Target, a bacterial DUF2200 family protein: MAGHRIFGTPFASIYPHYVAKAERKGQRREDVDLVVCWLTGYDAAGLERALTTEVDLETFFAEAPAVTPYATQITGLICGVRVEEVEDPLMQQIRWMDKLVDEVARGKKLGSVLRGDDVDAARVRAGLPAGTPSVGSRA

Starting minibinder, 67 residues: GLKFDYEAVLAEAKDDFELSDKEMAKFKEFVENYPEKQGETPKTAEERMMAFMEAVIDYSKILLAAQ

Here is the predicted structure of the unmutated complex.
């Protein structure tokens, strides 16, 4: 296990890359936050604490409140490998997070990104803004 | 058994970092020289994947530090 420098990498050093990737493609930071919170069980305050304390990825996932039960449905190519074929549990959690952020950046429907879980409920659990004004209806 | 698709990761990185063709040439040089800088010669697909991932992480840190 000593060969994986990424485990000691602060989450705070990766998160700006995730946000930049999504925003370059016209997607919102809120949706990056949503998929990270959904995967890990962190809420927005927990995510902010991880950023400000600069916890490493090993600690970030070890202290995750509740890894989603949908995680095993996260499959496919990311970073040149198939996520489902990664054997190291921590590396797989990191690849799950990478894959979800990539799907957000690509503009996939959030219901599909969350593998059929309830997007509105996930926003509420994370303490993120409900709904999007893109549907065109206003009260 | 992991399988590593080098051309796919180059395309992903170009898109992720929004690299021009000129910038892509510099990126490829950085990644291809990275194992030698670490004193390593990756031989298996798994070793090549790990060397590429480490190189990408370091490259991303360089780009972010330049902002």
């Amino acid at each position: 296990m000593a060969g994986h420098r990424i485990f000691g990498t602060p989450f705070a050093s990766i998160y700006p890359h995730y946000v930049a990737k999504a925003e370059r493609k016209g997607q919102r930071r809120e949706d990056v936050d949503l998929v990270v919170c959904w995967l890990t069980g962190y809420d927005a305050a927990g995510l902010e604490r991880a950023l400000t304390t600069e916890v490493d990825l090993e600690t970030f996932f070890a202290e995750a409140p509740a890894v989603t039960p949908y995680a095993t449905q996260i499959t496919g190519l990311i970073c040149g490998v198939r996520v489902e074929e990664v054997e190291d549990p921590l590396m797989q959690q990191i690849r799950w997070m990478d894959k979800l952020v990539d799907e957000v950046a690509r503009g996939k429907k959030l219901g599909s990104v969350l593998r059929g879980d309830d997007v509105d409920a996930a926003r509420v659990r994370a303490g993120l803004p409900a709904g999007t004004p893109s549907v065109g209806s206003r009260a | 058994g992991l399988k590593f698709d080098y051309e796919a990761v180059l395309a992903e990185a170009k898109d992720d970092f929004e690299l021009s063709d000129k910038e892509m040439a510099k990126f490829k040089e950085f990644v291809e020289n990275y194992p030698e800088k670490q004193g390593e010669t990756p031989k298996t697909a798994e070793e090549r994947m790990m060397a590429f991932m480490e190189a990408v992480i370091d490259y991303s840190k360089i780009l972010l530090a330049a902002q």

The site included a target loop carrying Cys79, Gly80 and Val81, a basic helical face with Lys21, Arg24 and Lys25, and a patch around Arg5, Ile6, Met91 and Arg95. The binder's N-terminal stretch lay along the loop, its first helix reached the basic face, and its third helix covered the patch. Below, target residues are always identified as such, and all others belong to the binder. All structures and binding effects were computed and would need confirming at the bench.

In round 1, with glutamine in place of both Met49 and Met53 and glycine in place of Lys61, affinity was predicted to decrease. Met49 had rested on target Val81 and Met53 on target Met91 and Arg95, while Lys61 only grazed the target. The variant could not be placed reliably. Polar amides may have suited that greasy surface poorly, or glycine may have loosened the third helix. The starting design remained the parent sequence.

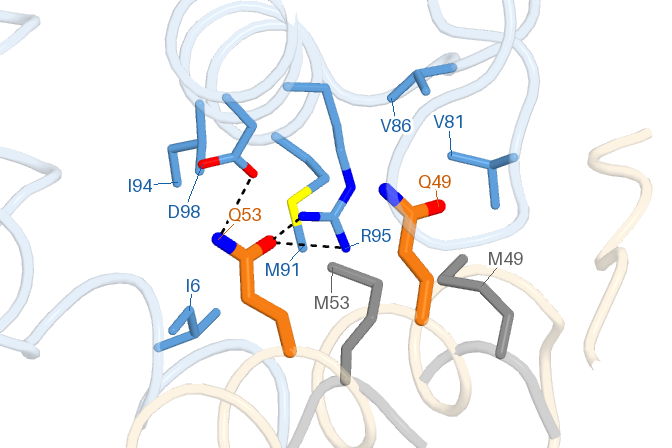
Glutamine in place of Met49 and Met53 near target Val81, Met91 and Arg95, with old side chains gray, new ones orange and target residues blue. Dashes in these pictures mark polar contacts in a single prediction; the discussion ignores those that don't recur across predictions.

The round 2 variant, with tryptophan in place of Asp16 and tyrosine in place of both Glu54 and Ser60, performed worse in the prediction than the parent sequence. Asp16 and Glu54 had formed salt bridges with target Lys21 and Arg5 respectively, and Ser60 had brushed target His17. Losing both acids and adding three bulky rings were plausible costs, but no dependable pose emerged to distinguish them.

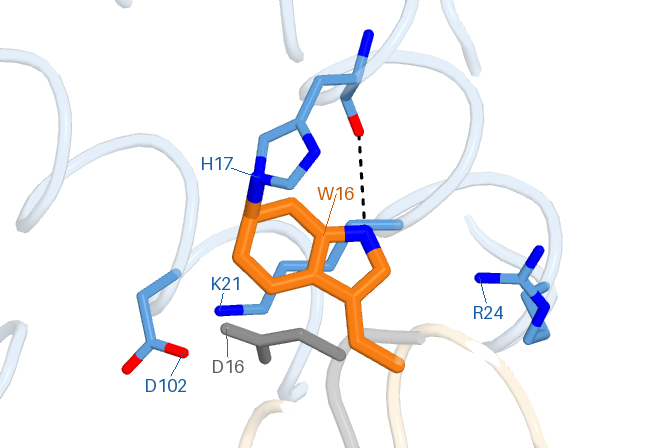
Tryptophan in place of Asp16, with target His17, Lys21, Arg24 and Asp102.

In round 3, the variant with methionine in place of Glu40 was expected to gain a great deal of affinity, and it became the parent sequence. Neither residue at this loop position kept a steady contact with the target. Elsewhere, Glu18 gained a salt bridge with target Lys25 and Gln38 a hydrogen bond to target Arg5, while Val9 left target Gly80. The effect may have been indirect, since contacts at the edited position did not explain it.

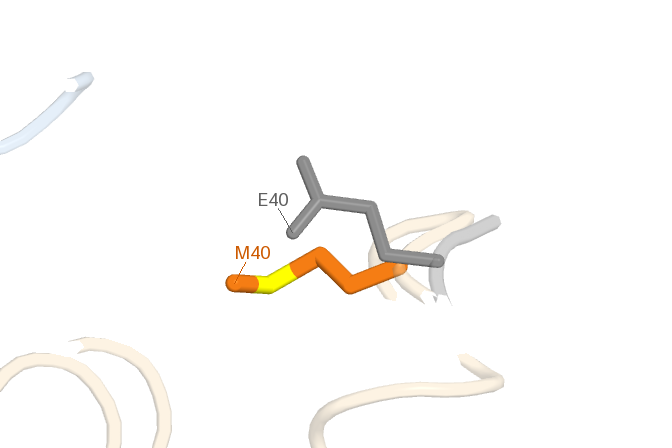
Methionine in place of Glu40, with the old binder laid onto the new pose and no target residue close enough to draw.

Round 4's binder, with histidine in place of Lys3, threonine in place of Asp5 and alanine in place of Leu64, was a far weaker predicted hit than the parent sequence. Lys3 had been peripheral, but Asp5 had shared a backbone hydrogen bond with target Gly80, and Leu64 had leaned on target Pro16. The new pose was uncertain. Threonine may have disturbed the backbone pairing, and alanine may have been too short to reach the proline.

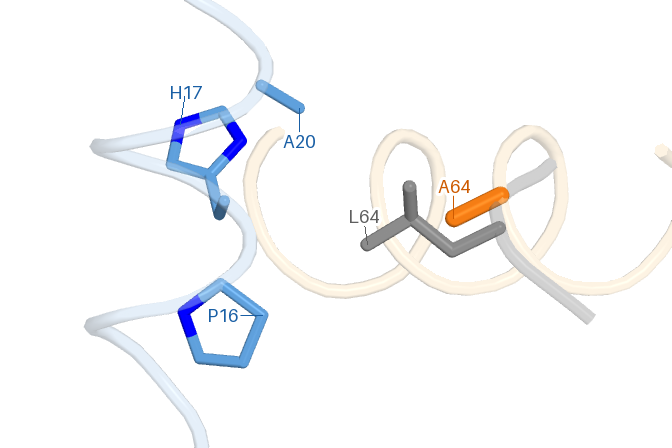
Alanine in place of Leu64, laid onto the earlier pose beside target Pro16, His17 and Ala20.

Round 5 modelled tyrosine in place of Lys3 and histidine in place of Ser60, which appeared to impair binding severely. Lys3 had only skimmed target Gly80 and Val81, whereas Ser60 in this parent was hydrogen-bonded to target His17. A ring might have crowded a spot that suited a small hydroxyl, although no trustworthy structure showed this.

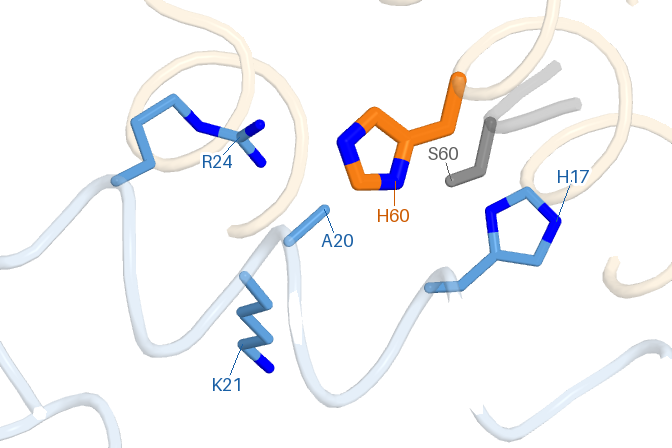
Histidine in place of Ser60, with target His17, Ala20, Lys21 and Arg24.

In round 6, the computed outcome of tyrosine in place of Glu46 was a large loss of binding. Glu46, in the third helix, had lain against target His4, and this one edit left the binder without a reliable pose. Added bulk or lost charge could have mattered, but that modest contact did not explain so large an effect.

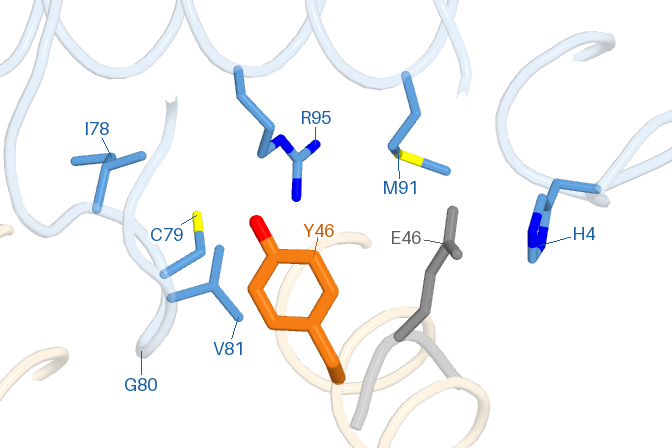
Tyrosine in place of Glu46, laid onto the earlier pose with target His4, Val81, Met91 and Arg95.

In round 7, with isoleucine in place of Asp15 and leucine in place of Met49, predicted affinity fell sharply. Asp15 had held target Lys25 through a salt bridge and a backbone hydrogen bond, and Met49 had nestled among target Val81, Met91 and Arg95. The variant's contacts could not be assigned. Branched leucine may have fitted less well than flexible methionine, but the edit at position 15 could equally have been responsible.

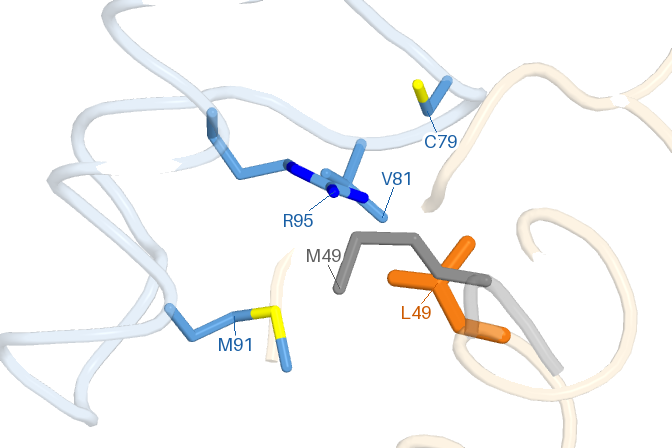
Leucine in place of Met49, laid onto the earlier pose with target Cys79, Val81, Met91 and Arg95.

The round 8 variant, with methionine in place of Phe17 and valine in place of Leu64, performed far worse in the prediction than the parent sequence. Phe17 had pressed against target His17 and Arg24, and Leu64 against target Pro16. No convincing pose remained. Both replacements were hydrophobic, which suggested that size or shape mattered at one or both positions.

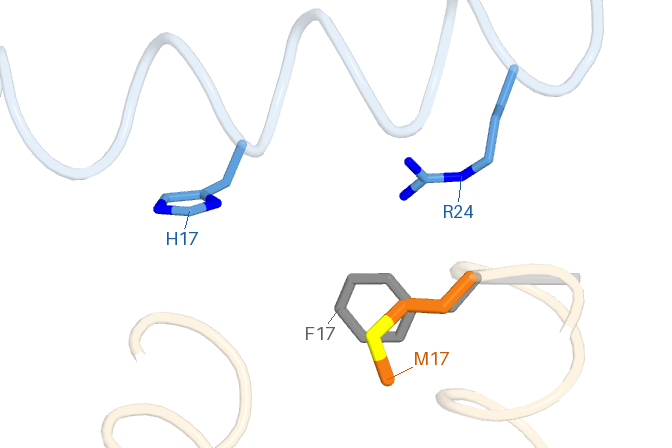
Methionine in place of Phe17, with target His17 and Arg24.

In round 9, the variant with isoleucine in place of Met53 and aspartate in place of Glu54 was expected to lose much of its affinity. Met53 had touched target Ile6 and Arg95, and Glu54 had paired with target Arg5. The variant's placement was unresolved. Both new residues have shorter reach and favor helices less, so the third helix may have lost contact or stability.

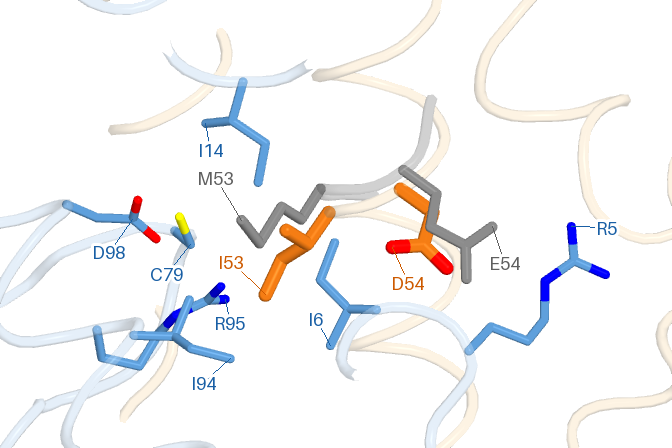
Isoleucine in place of Met53 and aspartate in place of Glu54, laid onto the earlier pose with target Arg5, Ile6 and Arg95.

Round 10's binder, with histidine in place of Asp15, aspartate in place of Glu47 and leucine in place of Glu54, was a stronger predicted hit than the parent sequence. His15 traded the salt bridge with target Lys25 for packing and kept the backbone hydrogen bond. Leu54 also gave up a salt bridge, lying against target Arg5 and now target Ile6 too, while Asp47 hardly reached target His4. Nonpolar contact may have outweighed the lost charge pairs, though no edit could be credited alone. All three were carried forward.

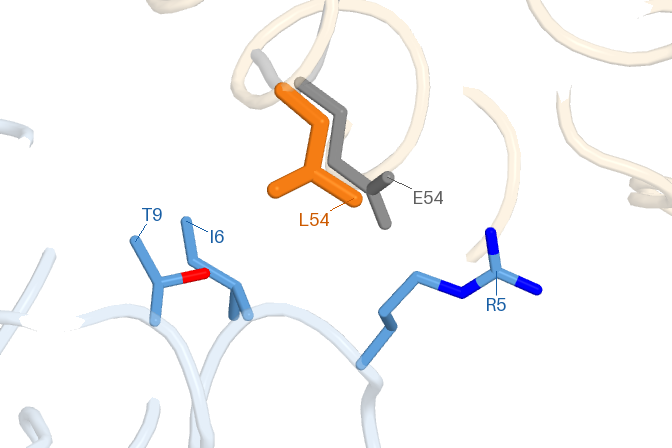
Leucine in place of Glu54, with target Arg5, Ile6 and Thr9.

Round 11 modelled glutamine in place of Glu18 and lysine in place of Leu64, which appeared to weaken binding greatly. Gln18 stayed against target Arg24 but, being neutral, lost the salt bridge with target Lys25. Lys64 made no lasting contact where leucine had covered target Pro16 and Ala20. His15 also lost its hydrogen bond to target Lys25, so both polar and hydrophobic losses probably contributed.

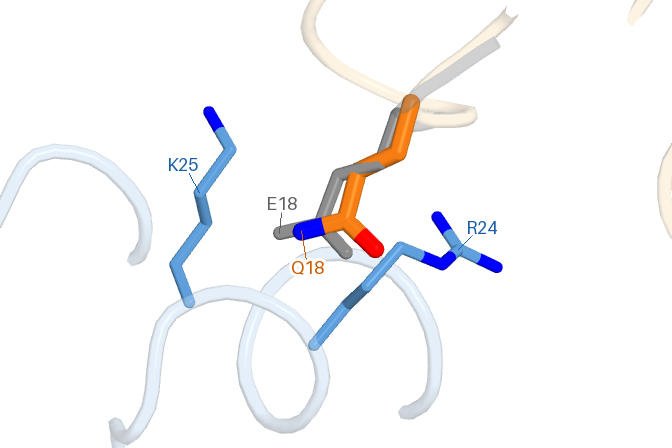
Glutamine in place of Glu18, with target Arg24 and Lys25.

In round 12, the computed outcome of glutamine in place of Glu12 and methionine in place of Ile57 was a gain in binding. Glu12 had scarcely met the target, whereas Gln12 settled against target Cys79 and hydrogen-bonded to its backbone and to target Asp102. An amide can donate hydrogen bonds to an acid that would repel glutamate, which may explain the gain. Met57 touched target Ile14 as isoleucine had, and its share was not isolated. Both edits entered the parent sequence.

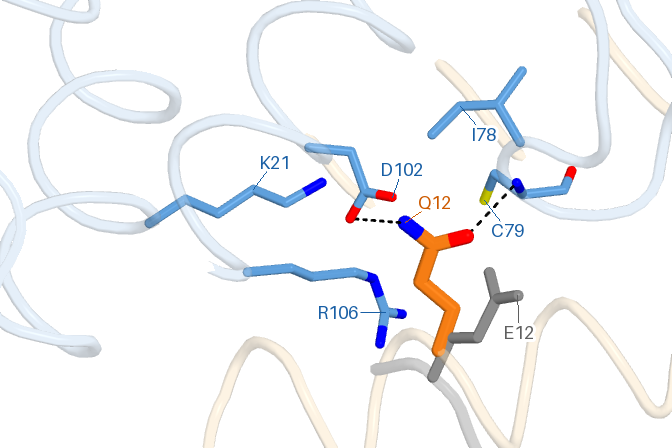
Glutamine in place of Glu12, with target Cys79, Asp102 and Arg106.

In round 13, with glycine in place of Asp16, affinity was predicted to drop steeply. Despite lying near the like charge of target Asp102, Asp16 had made a salt bridge with target Lys21 and a backbone hydrogen bond to target Arg24. The binder shifted to a different pose, in which Gly16 only grazed target Ile6. The edit probably removed an anchor and may also have softened the first helix.

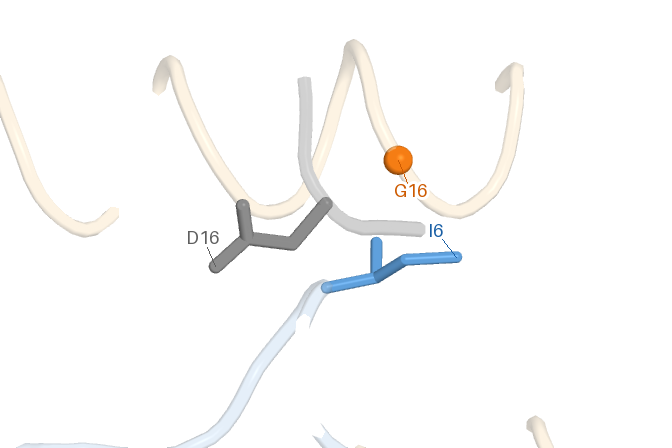
Glycine in place of Asp16 near target Ile6, with the old binder laid onto the new pose.

The round 14 variant, with phenylalanine in place of Leu2, isoleucine in place of Lys3 and histidine in place of Gln12, performed far worse in the prediction than the parent sequence. Leu2 had sat among target Val81, Glu85 and Val86, with Lys3 at the margin. No credible pose was found. Phenylalanine may have been too large, or histidine unable to reproduce the hydrogen bonds to target Cys79 and Asp102.

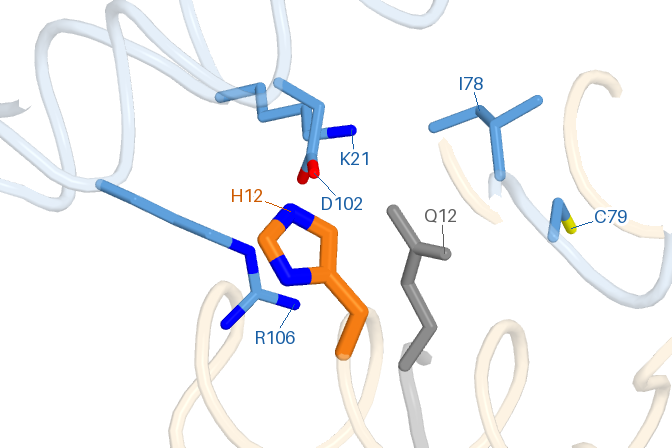
Histidine in place of Gln12, laid onto the earlier pose with target Cys79, Asp102 and Arg106.

In round 15, the variant with valine in place of Leu2, glutamine in place of Met40 and glutamate in place of Met49 was expected to lose affinity heavily. Met40 by then rested on target Arg5, and Leu2 and Met49 both touched target Val81 and Val86. The variant could not be positioned with confidence. Shortening one side chain and charging another beside those valines may have spoiled a shared hydrophobic cluster.

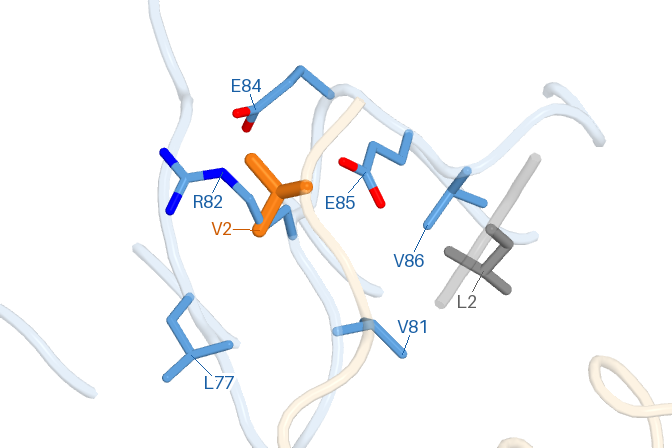
Valine in place of Leu2, laid onto the earlier pose with target Val81, Glu85 and Val86.

Round 16's binder, with arginine in place of Leu2 and glutamate in place of Val9, was a much weaker predicted hit than the parent sequence. Leu2 had covered target Val81 and Val86, and Val9 had met target Cys79. The pose became uncertain, perhaps because charged groups are costly to bury on such nonpolar surfaces, even with target Glu85 nearby as a possible partner for arginine.

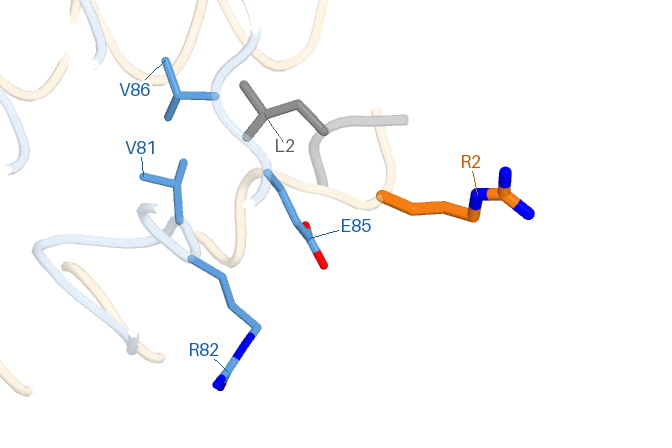
Arginine in place of Leu2, laid onto the earlier pose with target Val81, Arg82, Glu85 and Val86.

Round 17 modelled glutamate in place of His15, which appeared to impair binding greatly. Glu15 kept the backbone hydrogen bond to target Lys25 but lost the packing and formed no salt bridge in return. Gln12 also stopped resting on target Cys79, and Met50 on target Arg5. This single edit suggested that the ring helped seat the wider interface.

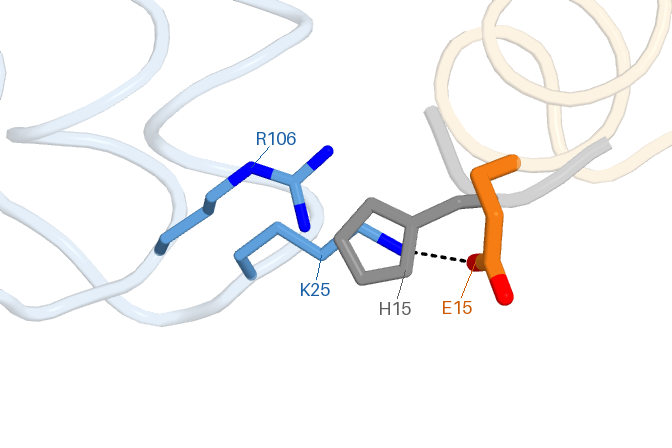
Glutamate in place of His15, with target Lys25 and Arg106.

In round 18, the computed outcome of aspartate in place of Glu18 and glutamine in place of both Met40 and Leu54 was a large loss of binding. Asp18 preserved the contacts with target Arg24 and Lys25, and Gln40 still met target Arg5, but Gln54 only skimmed target Arg5 and Ile6. Although Met53 picked up target Cys79, Gln12 and Gln38 lost hydrogen bonds to target Asp102 and Arg5 respectively. Poorer packing at position 54 was a plausible but unisolated cause.

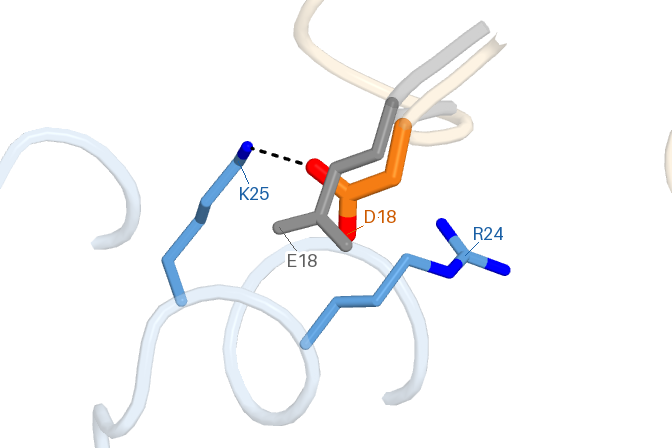
Aspartate in place of Glu18, with target Arg24 and Lys25.

The best design came from round 12. It carried Gln12, His15, Met40, Asp47, Leu54 and Met57, had a confidently modelled interface, and ranked far above the start in predicted binding.

Its sequence: GLKFDYEAVLAQAKHDFELSDKEMAKFKEFVENYPEKQGMTPKTAEDRMMAFMLAVMDYSKILLAAQ

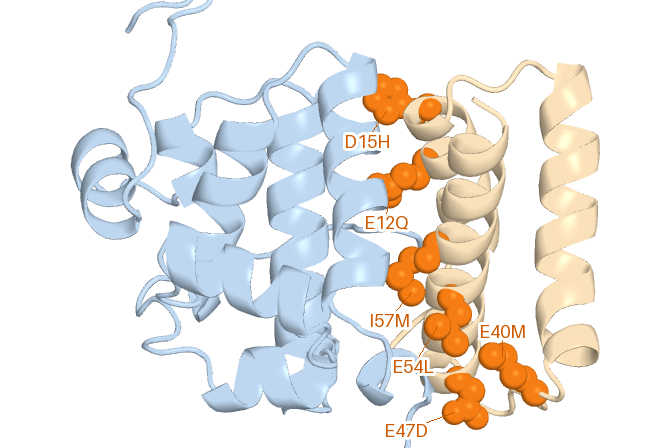
The whole final complex, with the target pale blue, the binder pale orange and side chains that differ from the start as orange spheres.

Overall, the predictions favored well-fitted hydrophobic side chains: Leu2 and Met49 around target Val81 and Val86, Met50, Met53 and Leu54 across the target's Arg5, Ile6 and Met91 patch, Phe17 on target His17, and Leu64 on target Pro16 and Ala20. Along the basic face they favored acids at positions 16 and 18, paired with target Lys21 and Lys25, but histidine over glutamate at 15. They also favored methionine over glutamate at 40, a neutral hydrogen-bond donor at 12 beside target Cys79 and Asp102, and a small hydroxyl at 60 beside target His17.

The predictions disfavored glycine at 16, tyrosine at 46, and variants that put polar, charged or differently shaped residues at positions 2, 49, 53 and 64. Only positions 15, 16, 40 and 46 were edited alone, so the other preferences were inferred from grouped edits and modelled contacts.